Student: The target is a lipocalin-like domain-containing protein from Flavobacterium, and the binder is an antibody Fv.

Target sequence: MKHKFLALGLAGLFMTSCSSDDDNSNNVNMSLLTTKKWYYVSDRVNGETIPYEDHETCGKDYVEFTTTGTVSHVDVWNCNGNTPETETIPGTYNVTGKNIVINMAGFTLGANVKRLTSETLVLESQYDYDEDGTPETVTQTYTSQP

Starting heavy and light chains: VH: QVQLVQSGAEVKKPGSSVKVSCKASGGNIRYYIISWVRQAPGQGLEWMGWIREVFGKTNYAQKFQGRVIITADESSNTAYMELNSLKSEDTAVYYCAKQPSGSGLFAFFSRRLQLDIWGQGTMVTVSS VL: DIVLTQTPLSLPVSLGDQASISCRSSQSVPKINGFIQLHWYLQKPGQSPKLLIYKVSKRVSGVPDRFSGSGSGTDFTLKISRVEAEDLGVYFCSQASLGGIITFGAGTKLELK

A model of the two together, with the target as the first chain:
Amino acid sequence: MKHKFLALGLAGLFMTSCSSDDDNSNNVNMSLLTTKKWYYVSDRVNGETIPYEDHETCGKDYVEFTTTGTVSHVDVWNCNGNTPETETIPGTYNVTGKNIVINMAGFTLGANVKRLTSETLVLESQYDYDEDGTPETVTQTYTSQP
Amino acid sequence: QVQLVQSGAEVKKPGSSVKVSCKASGGNIRYYIISWVRQAPGQGLEWMGWIREVFGKTNYAQKFQGRVIITADESSNTAYMELNSLKSEDTAVYYCAKQPSGSGLFAFFSRRLQLDIWGQGTMVTVSS
Amino acid sequence: DIVLTQTPLSLPVSLGDQASISCRSSQSVPKINGFIQLHWYLQKPGQSPKLLIYKVSKRVSGVPDRFSGSGSGTDFTLKISRVEAEDLGVYFCSQASLGGIITFGAGTKLELK
């Protein structure tokens, strides 16, 4: 059962906020989500922040969401000089409130949008990160800054 | 960038133990998965186990279960492999090698399990 | 554990030849995170192994395009379109499965005739 995906269903969302940040809405700001490349930064799991270290010198790995309900994981796996060689894994996604369900490569992932600004995306999900058979809460941070 | 540098060659007697070190530079060993792989003279490669120090987790190949201990020390940025109850057939070059660290939600789509950086190897000779 | 069988165990060539190395698994190599974790390493004499091809077909930076990997299921192949002297050595296929368990083929020695 090491590849179980958990949907983080936040039925019912939301609460108002006292601050002027974009995180106060009950819904994902789709114009922010779908107009950026979201480059991998780090995972937070079991109190540890683990940096993403698989970027190539000629280009960074990222995820990108479209307004038509598609999502792409783009892996820059090699540099031919300064020219990136990439692989794109396509998927689909649906948003309900602050929850995103992603279907990609035959797997289903559920996540909660913890933060979305013009520069930062933070997703939270539960899955078996350390492969011990028990899901962990994993928070992943992305940046729109290449 | 990341380099793995291993301790020097050792000659051991049967029944004793050996502990090989693997010092990382240009990166932080806490976040890597470090595997140990051995190669007997004229033979192929045999995976012994790995450590994922950040979670305090190890996994050992069945053949070595009970004889191998893999540890890591973040303060010295060094992984260790200890093999106990040595026999002549344990004569081999012992390598450490690392896997890239994973990434969270999309780890299922970017997980890299290959051994991308290898140490230079440590010859362990077991003879009376 | 998945057993990997490489053929041939020795492959004598002349420089400029095409070379083909087979790696066959005892059972279908499962996809992990959408990818088959089947990799190729080259070990030159007196050196540690070096990663050459990962996830079946992806060349590591700096590996020439004369190297190509392919396959699925139980059958995988590494090809060298024109062998050069720097290509000589022992080639190992490897797979990684759940729990990070790694197995290797026995190796194929690419050597001059």

What is the site like?

Tutor: It is mostly strands, with hydrophobic residues such as target Ile102, Met104 and Leu109 alongside many acidic ones. Heavy CDR3 reaches the hydrophobic patch. Numbering is sequential along each chain, without an antibody scheme. All structures and binding outcomes here are computed, not measured.

Student: What's the verdict on heavy Arg30 to Lys with Ala107 to Tyr?

Tutor: Favorable: stronger predicted binding, so both are kept. Heavy Lys30 preserves the salt bridge to target Glu48. Heavy Tyr107 rests against target Tyr127, which alanine only grazed, and heavy Ser103 gains hydrogen bonds to target Asp43. Aromatic packing plausibly helps, though neither mutation is tested alone.

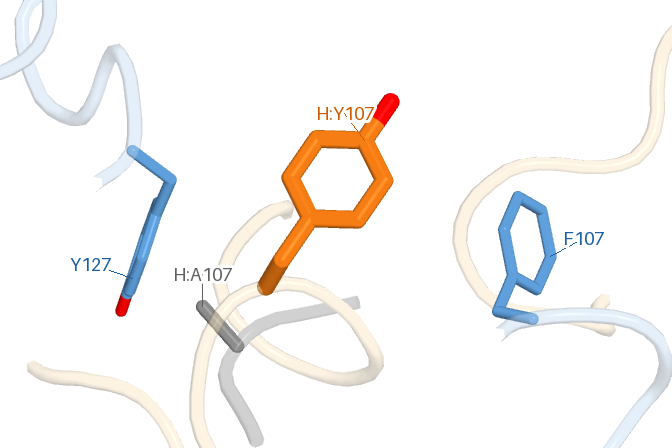
Heavy Ala107 to Tyr near target Phe107 and Tyr127, with the old side chain gray, the new orange and target residues blue. These views use one predicted model apiece and draw its polar contacts as dashes; the text goes by what most predictions agree on, which may be fewer bonds.

Student: Is binding better after heavy Tyr31 to Val, Leu105 to Thr and Phe109 to Gln?

Tutor: No, it's predicted to be worse. The pose shifts, and heavy Val31 loses target Ile50 and only brushes Pro51. Heavy Thr105 trades target Tyr40 and Ile102 for His73, while heavy Gln109 leaves target His73, Ile89 and Met104 for Tyr127. These smaller or more polar replacements probably bury less hydrophobic surface.

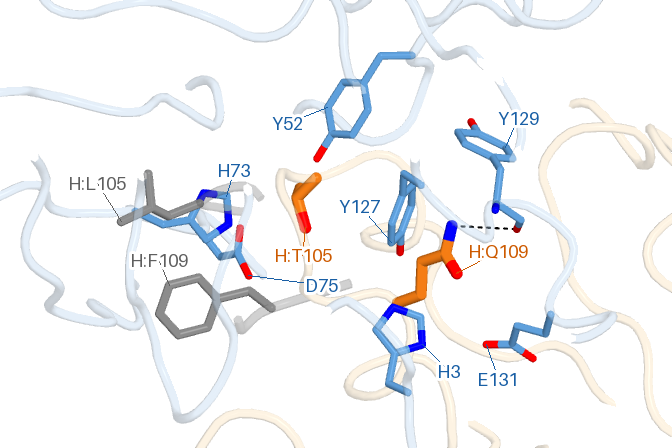
Heavy Leu105 to Thr and Phe109 to Gln, with target His73 and Tyr127.

Student: Do heavy Phe106 to Tyr and light Ser61 to Gly push affinity up or down?

Tutor: Neither direction, the prediction suggests, so neither is kept. Heavy Phe106 lies against target Leu109, whereas tyrosine meets the more polar target Tyr40, Tyr52, His73 and Asp75, perhaps an even exchange. Light position 61 makes only glancing contact either way.

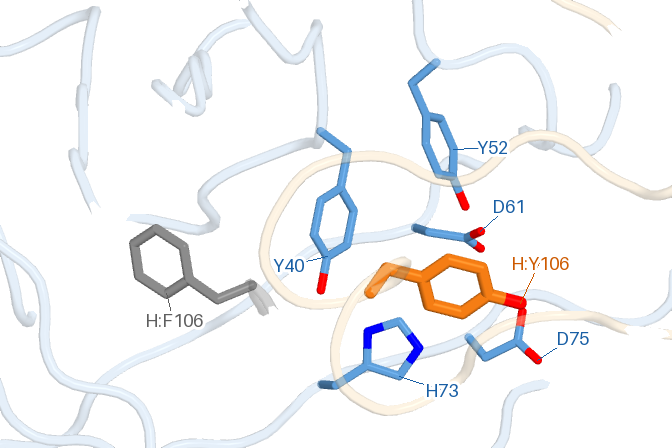
Heavy Phe106 to Tyr, with target Tyr40, Tyr52, His73 and Asp75.

Student: How would you classify heavy Gly102 to Ser, Tyr107 to Arg and Phe109 to Leu?

Tutor: Decreased predicted binding. Heavy Arg107 leaves target Tyr127 for Tyr40, Tyr52 and a salt bridge with Asp54. Heavy Leu109 keeps target Met104 but loses His73 and Ile89, and heavy Ser102, like glycine, hardly engages. The new charge pair apparently cannot make up for the lost packing.

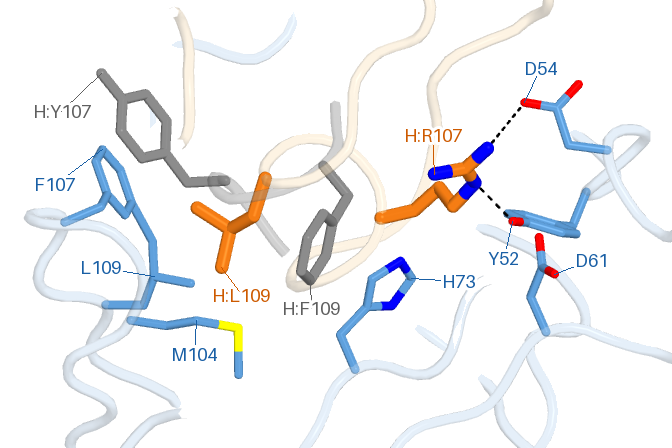
Heavy Tyr107 to Arg and Phe109 to Leu, with target Tyr52, Asp54 and Met104.

Student: Say whether heavy Val54 to Tyr, heavy Phe106 to Leu and light Phe35 to Leu raise binding.

Tutor: They don't; they sharply lower predicted binding. Beforehand, heavy Val54 sits against target Glu48 and Ile50, heavy Phe106 against target Leu109, and light Phe35 against target Glu87 and Ile89. The variant cannot be placed reliably, so contacts don't reveal the cause.

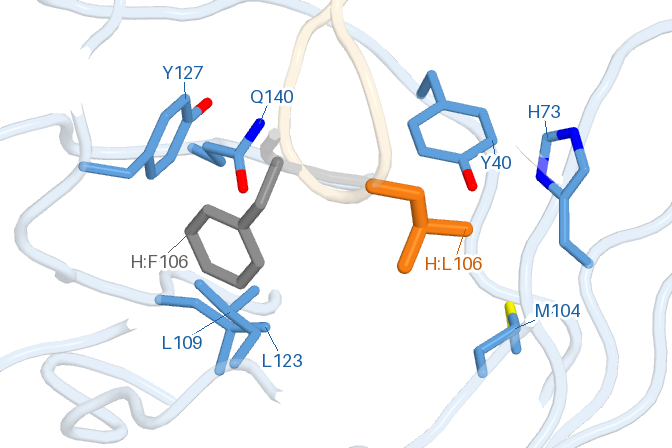
Heavy Phe106 to Leu, with target Tyr40, Met104 and Leu109.

Student: What's the verdict on heavy Val54 to Asp with Ser101 to Tyr?

Tutor: Unfavorable: much weaker predicted binding, again without a trustworthy pose. Aspartate might repel target Glu48, where valine packed, and tyrosine might disrupt serine's hydrogen bond to the target Pro51 backbone. Both ideas are conjecture.

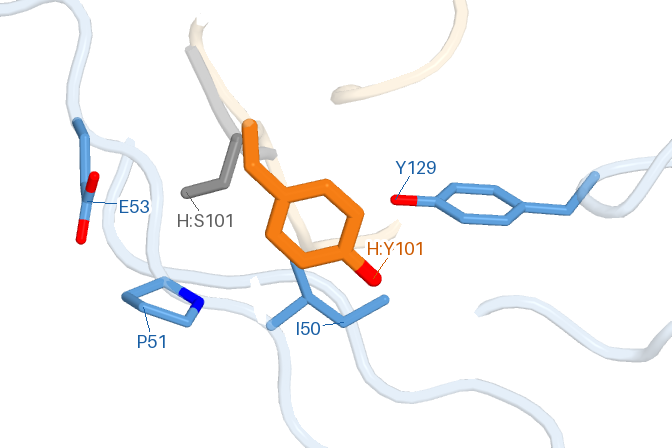
Heavy Ser101 to Tyr, with target Ile50, Pro51 and Glu53.

Student: Is binding better after heavy Ser101 to Glu, Gly102 to Arg and Phe108 to Ile?

Tutor: No, it's computed to be worse. Heavy Glu101 loses the bond to target Pro51 and finds no stable partner, and heavy Ser103 lets go of target Asp43. Heavy Ile108 keeps target Phe107 but swaps Met104 for Tyr127. A new salt bridge from heavy Arg102 to target Asp75 seems too little compensation.

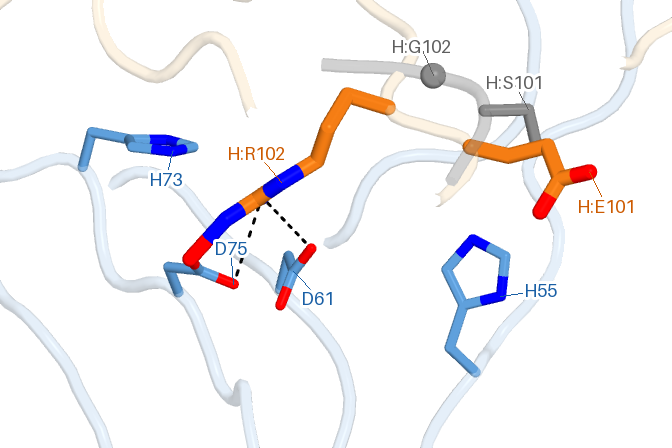
Heavy Gly102 to Arg and Ser101 to Glu, with target His73 and Asp75.

Student: Do heavy Ser101 to Gln and Phe106 to Met move affinity up or down?

Tutor: Neither, as modelled, so the first step's design remains the best so far. Heavy Gln101 exchanges the bond to target Pro51 for packing against Ile50. Heavy Met106 moves from target Leu109 to Tyr40, Tyr52 and His73. Serine's hydrogen bond therefore looks replaceable.

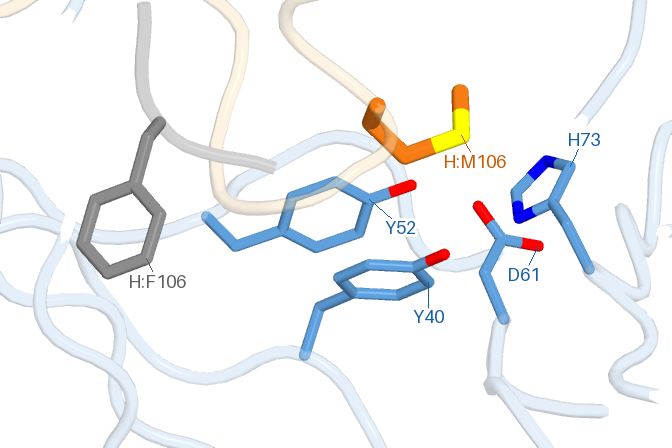
Heavy Phe106 to Met, with target Tyr40, Tyr52 and His73.

Student: Classify the effect of heavy Gly102 to Ser, Leu105 to Pro and Phe106 to Leu.

Tutor: Increased predicted binding, and all three carry forward. Heavy Pro105 moves from target Tyr40 and Ile102 to Leu109 and Gln140. Heavy Leu106 keeps target Leu109, adds Ile102 and bonds through its own backbone to Gln140. Heavy Ser102 still contributes little contact, while heavy Lys98 gains a salt bridge to target Glu53. Proline may stiffen the loop helpfully. The other two mutations also appear in losing steps, so context seems to matter.

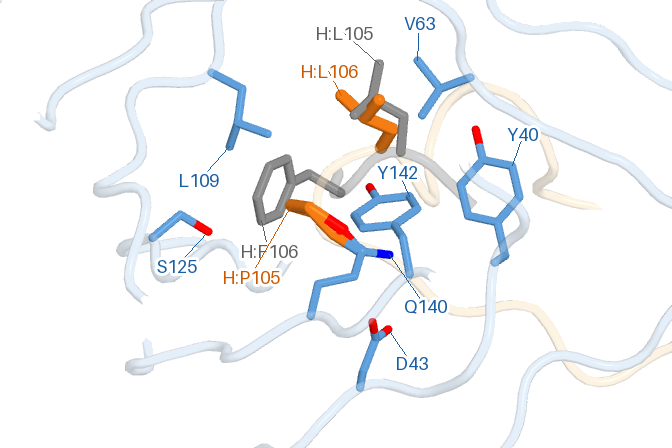
Heavy Phe106 to Leu and Leu105 to Pro, with target Leu109 and Gln140.

Student: Say whether heavy Arg112 to Leu, light Phe35 to Asn and light Lys58 to Glu raise binding.

Tutor: They don't; predicted binding is flat, and they are dropped. Salt bridges from heavy Arg112 to target Asp75 and light Lys58 to target Glu87 vanish. In a shifted pose, heavy Leu112 finds target Tyr127, light Asn35 leaves target Glu87 and Ile89 for Phe107, and heavy Arg52 pairs with target Glu131. Gains and losses may cancel.

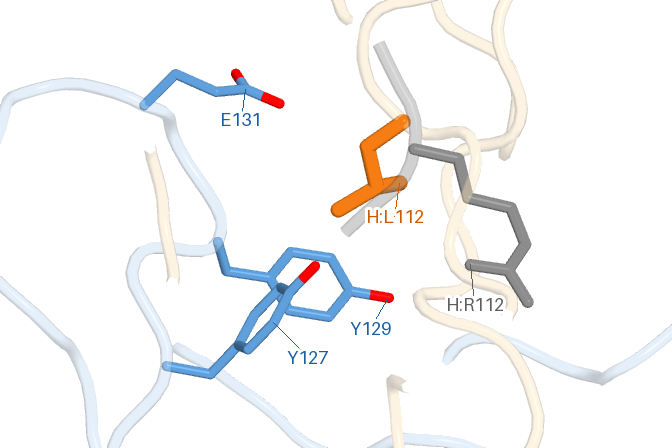
Heavy Arg112 to Leu, with target Tyr127, Tyr129 and Glu131.

Student: What's the verdict on heavy Tyr31 to Asp, Ser101 to Leu and Ser103 to Val?

Tutor: Favorable: stronger predicted binding, making this the best design so far. Heavy Asp31 keeps target Pro51 but releases Ile50, which heavy Leu101 now covers at the cost of serine's hydrogen bonds. Heavy Val103 turns faint contacts into packing against target Tyr129 and a backbone hydrogen bond to target Asp43. The pose shifts, pairing heavy Arg52 with target Glu131. Nonpolar side chains plausibly suit these surfaces better than serines, but the credit is shared.

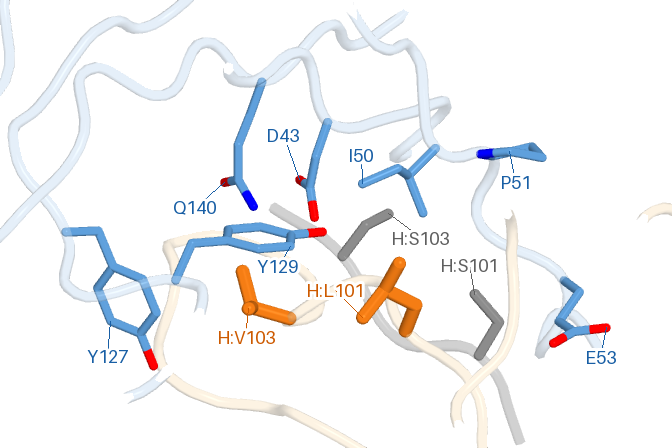
Heavy Ser103 to Val and Ser101 to Leu, with target Asp43, Ile50 and Tyr129.

Student: Is binding better after heavy Lys30 to Tyr, heavy Phe109 to Val and light Ser61 to Ala?

Tutor: No, it's predicted to be far worse. In the best design so far, heavy Lys30 hydrogen-bonds to the target Thr49 backbone, and light Ser61 to target Glu56. Those bonds disappear. Heavy Val109 also loses target His73 and Ile89, probably because it lacks phenylalanine's reach.

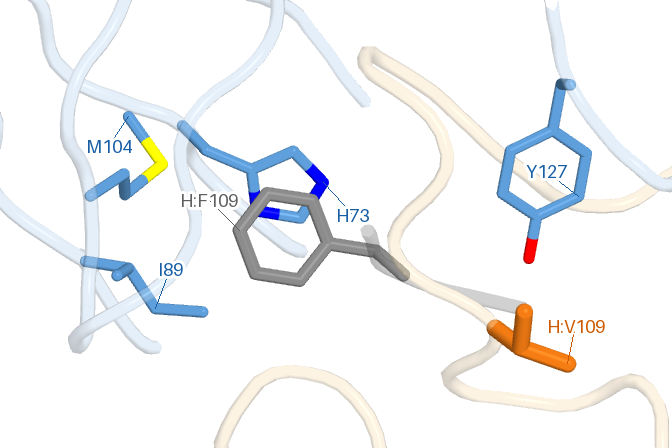
Heavy Phe109 to Val, with target His73 and Ile89.

Student: Do heavy Asp31 to Glu, Ser102 to Ile and Phe108 to Leu push affinity up or down?

Tutor: Down, steeply, in the prediction. The pose shifts, and although heavy Glu31 adds target Ile50, heavy Ile102 loses the packing serine now has against target Tyr52. Heavy Leu108 has no lasting contact where phenylalanine covered target Met104, Phe107 and Leu109. Hydrophobicity without the ring's shape may be insufficient there.

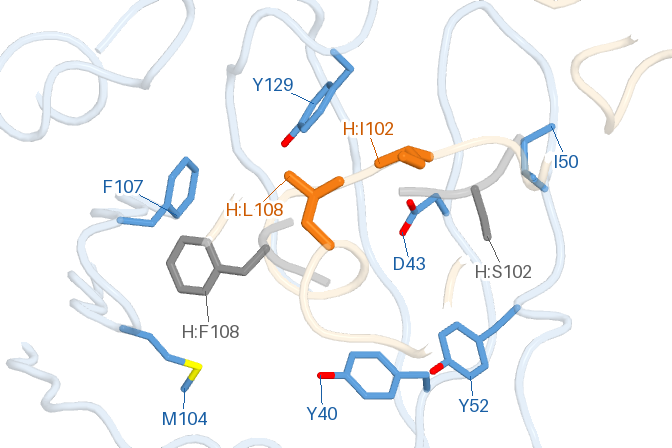
Heavy Phe108 to Leu and Ser102 to Ile, with target Tyr52, Met104 and Phe107.

Student: How would you classify heavy Tyr107 to Ser with Phe109 to Tyr?

Tutor: Decreased predicted binding. Heavy Tyr107 spans target Leu109, Tyr127, Val138 and Gln140 and hydrogen-bonds to Ser125, whereas serine merely skims the surface. Heavy Tyr109 loses target His73 and Ile89. Its hydroxyl may fit poorly, or the loop may rearrange without its other ring.

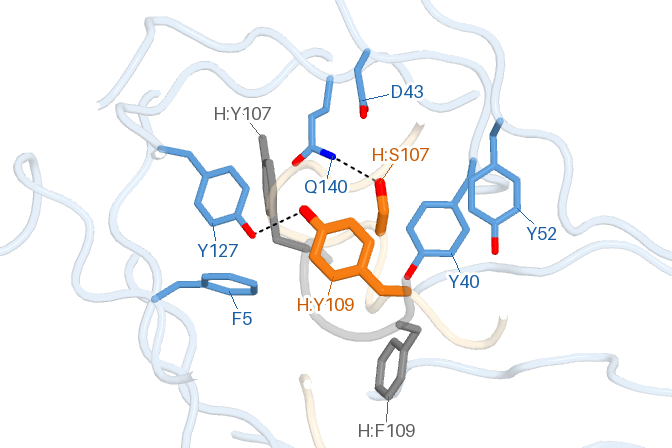
Heavy Tyr107 to Ser and Phe109 to Tyr, with target Tyr40, Tyr127 and Gln140.

Student: Which design is best overall?

Tutor: The one from the eleventh step, with heavy Lys30, Asp31, Leu101, Ser102, Val103, Pro105, Leu106 and Tyr107, and an unchanged light chain. It is predicted to bind far better than the start, with moderate confidence in its interface.

Final sequences: VH: QVQLVQSGAEVKKPGSSVKVSCKASGGNIKDYIISWVRQAPGQGLEWMGWIREVFGKTNYAQKFQGRVIITADESSNTAYMELNSLKSEDTAVYYCAKQPLSVGPLYFFSRRLQLDIWGQGTMVTVSS VL: DIVLTQTPLSLPVSLGDQASISCRSSQSVPKINGFIQLHWYLQKPGQSPKLLIYKVSKRVSGVPDRFSGSGSGTDFTLKISRVEAEDLGVYFCSQASLGGIITFGAGTKLELK

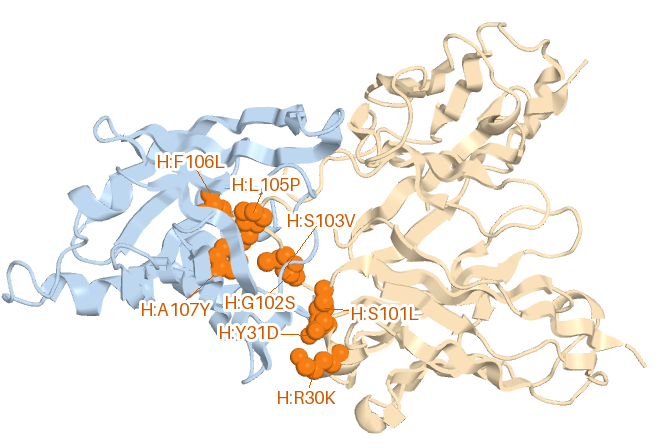
The whole final complex, with the target pale blue, the binder pale orange and side chains that differ from the start as orange spheres.

Student: So what does this target want from a binder?

Tutor: The predictions favor a largely hydrophobic heavy CDR3, though the mutations always come in groups. Aliphatic heavy Leu101, Val103 and Leu106 meet target Ile50, Tyr129 and Ile102 respectively, while the backbone around heavy Pro105 bonds to the target's strands. Rings are favored next: heavy Tyr107 against target Tyr127, heavy Phe108 against target Met104 and Phe107, and heavy Phe109 against target His73 and Ile89.

Around that core, heavy Val54 and Phe55 add packing, and basic heavy Arg52, Lys57, Lys98 and Arg111, with light Lys58 and Arg59, pair with the target's acids. The predictions argue against combinations that replace the rings at heavy 107 to 109, put a bulky or acidic residue at heavy 54, or add charges at heavy 101 and 102.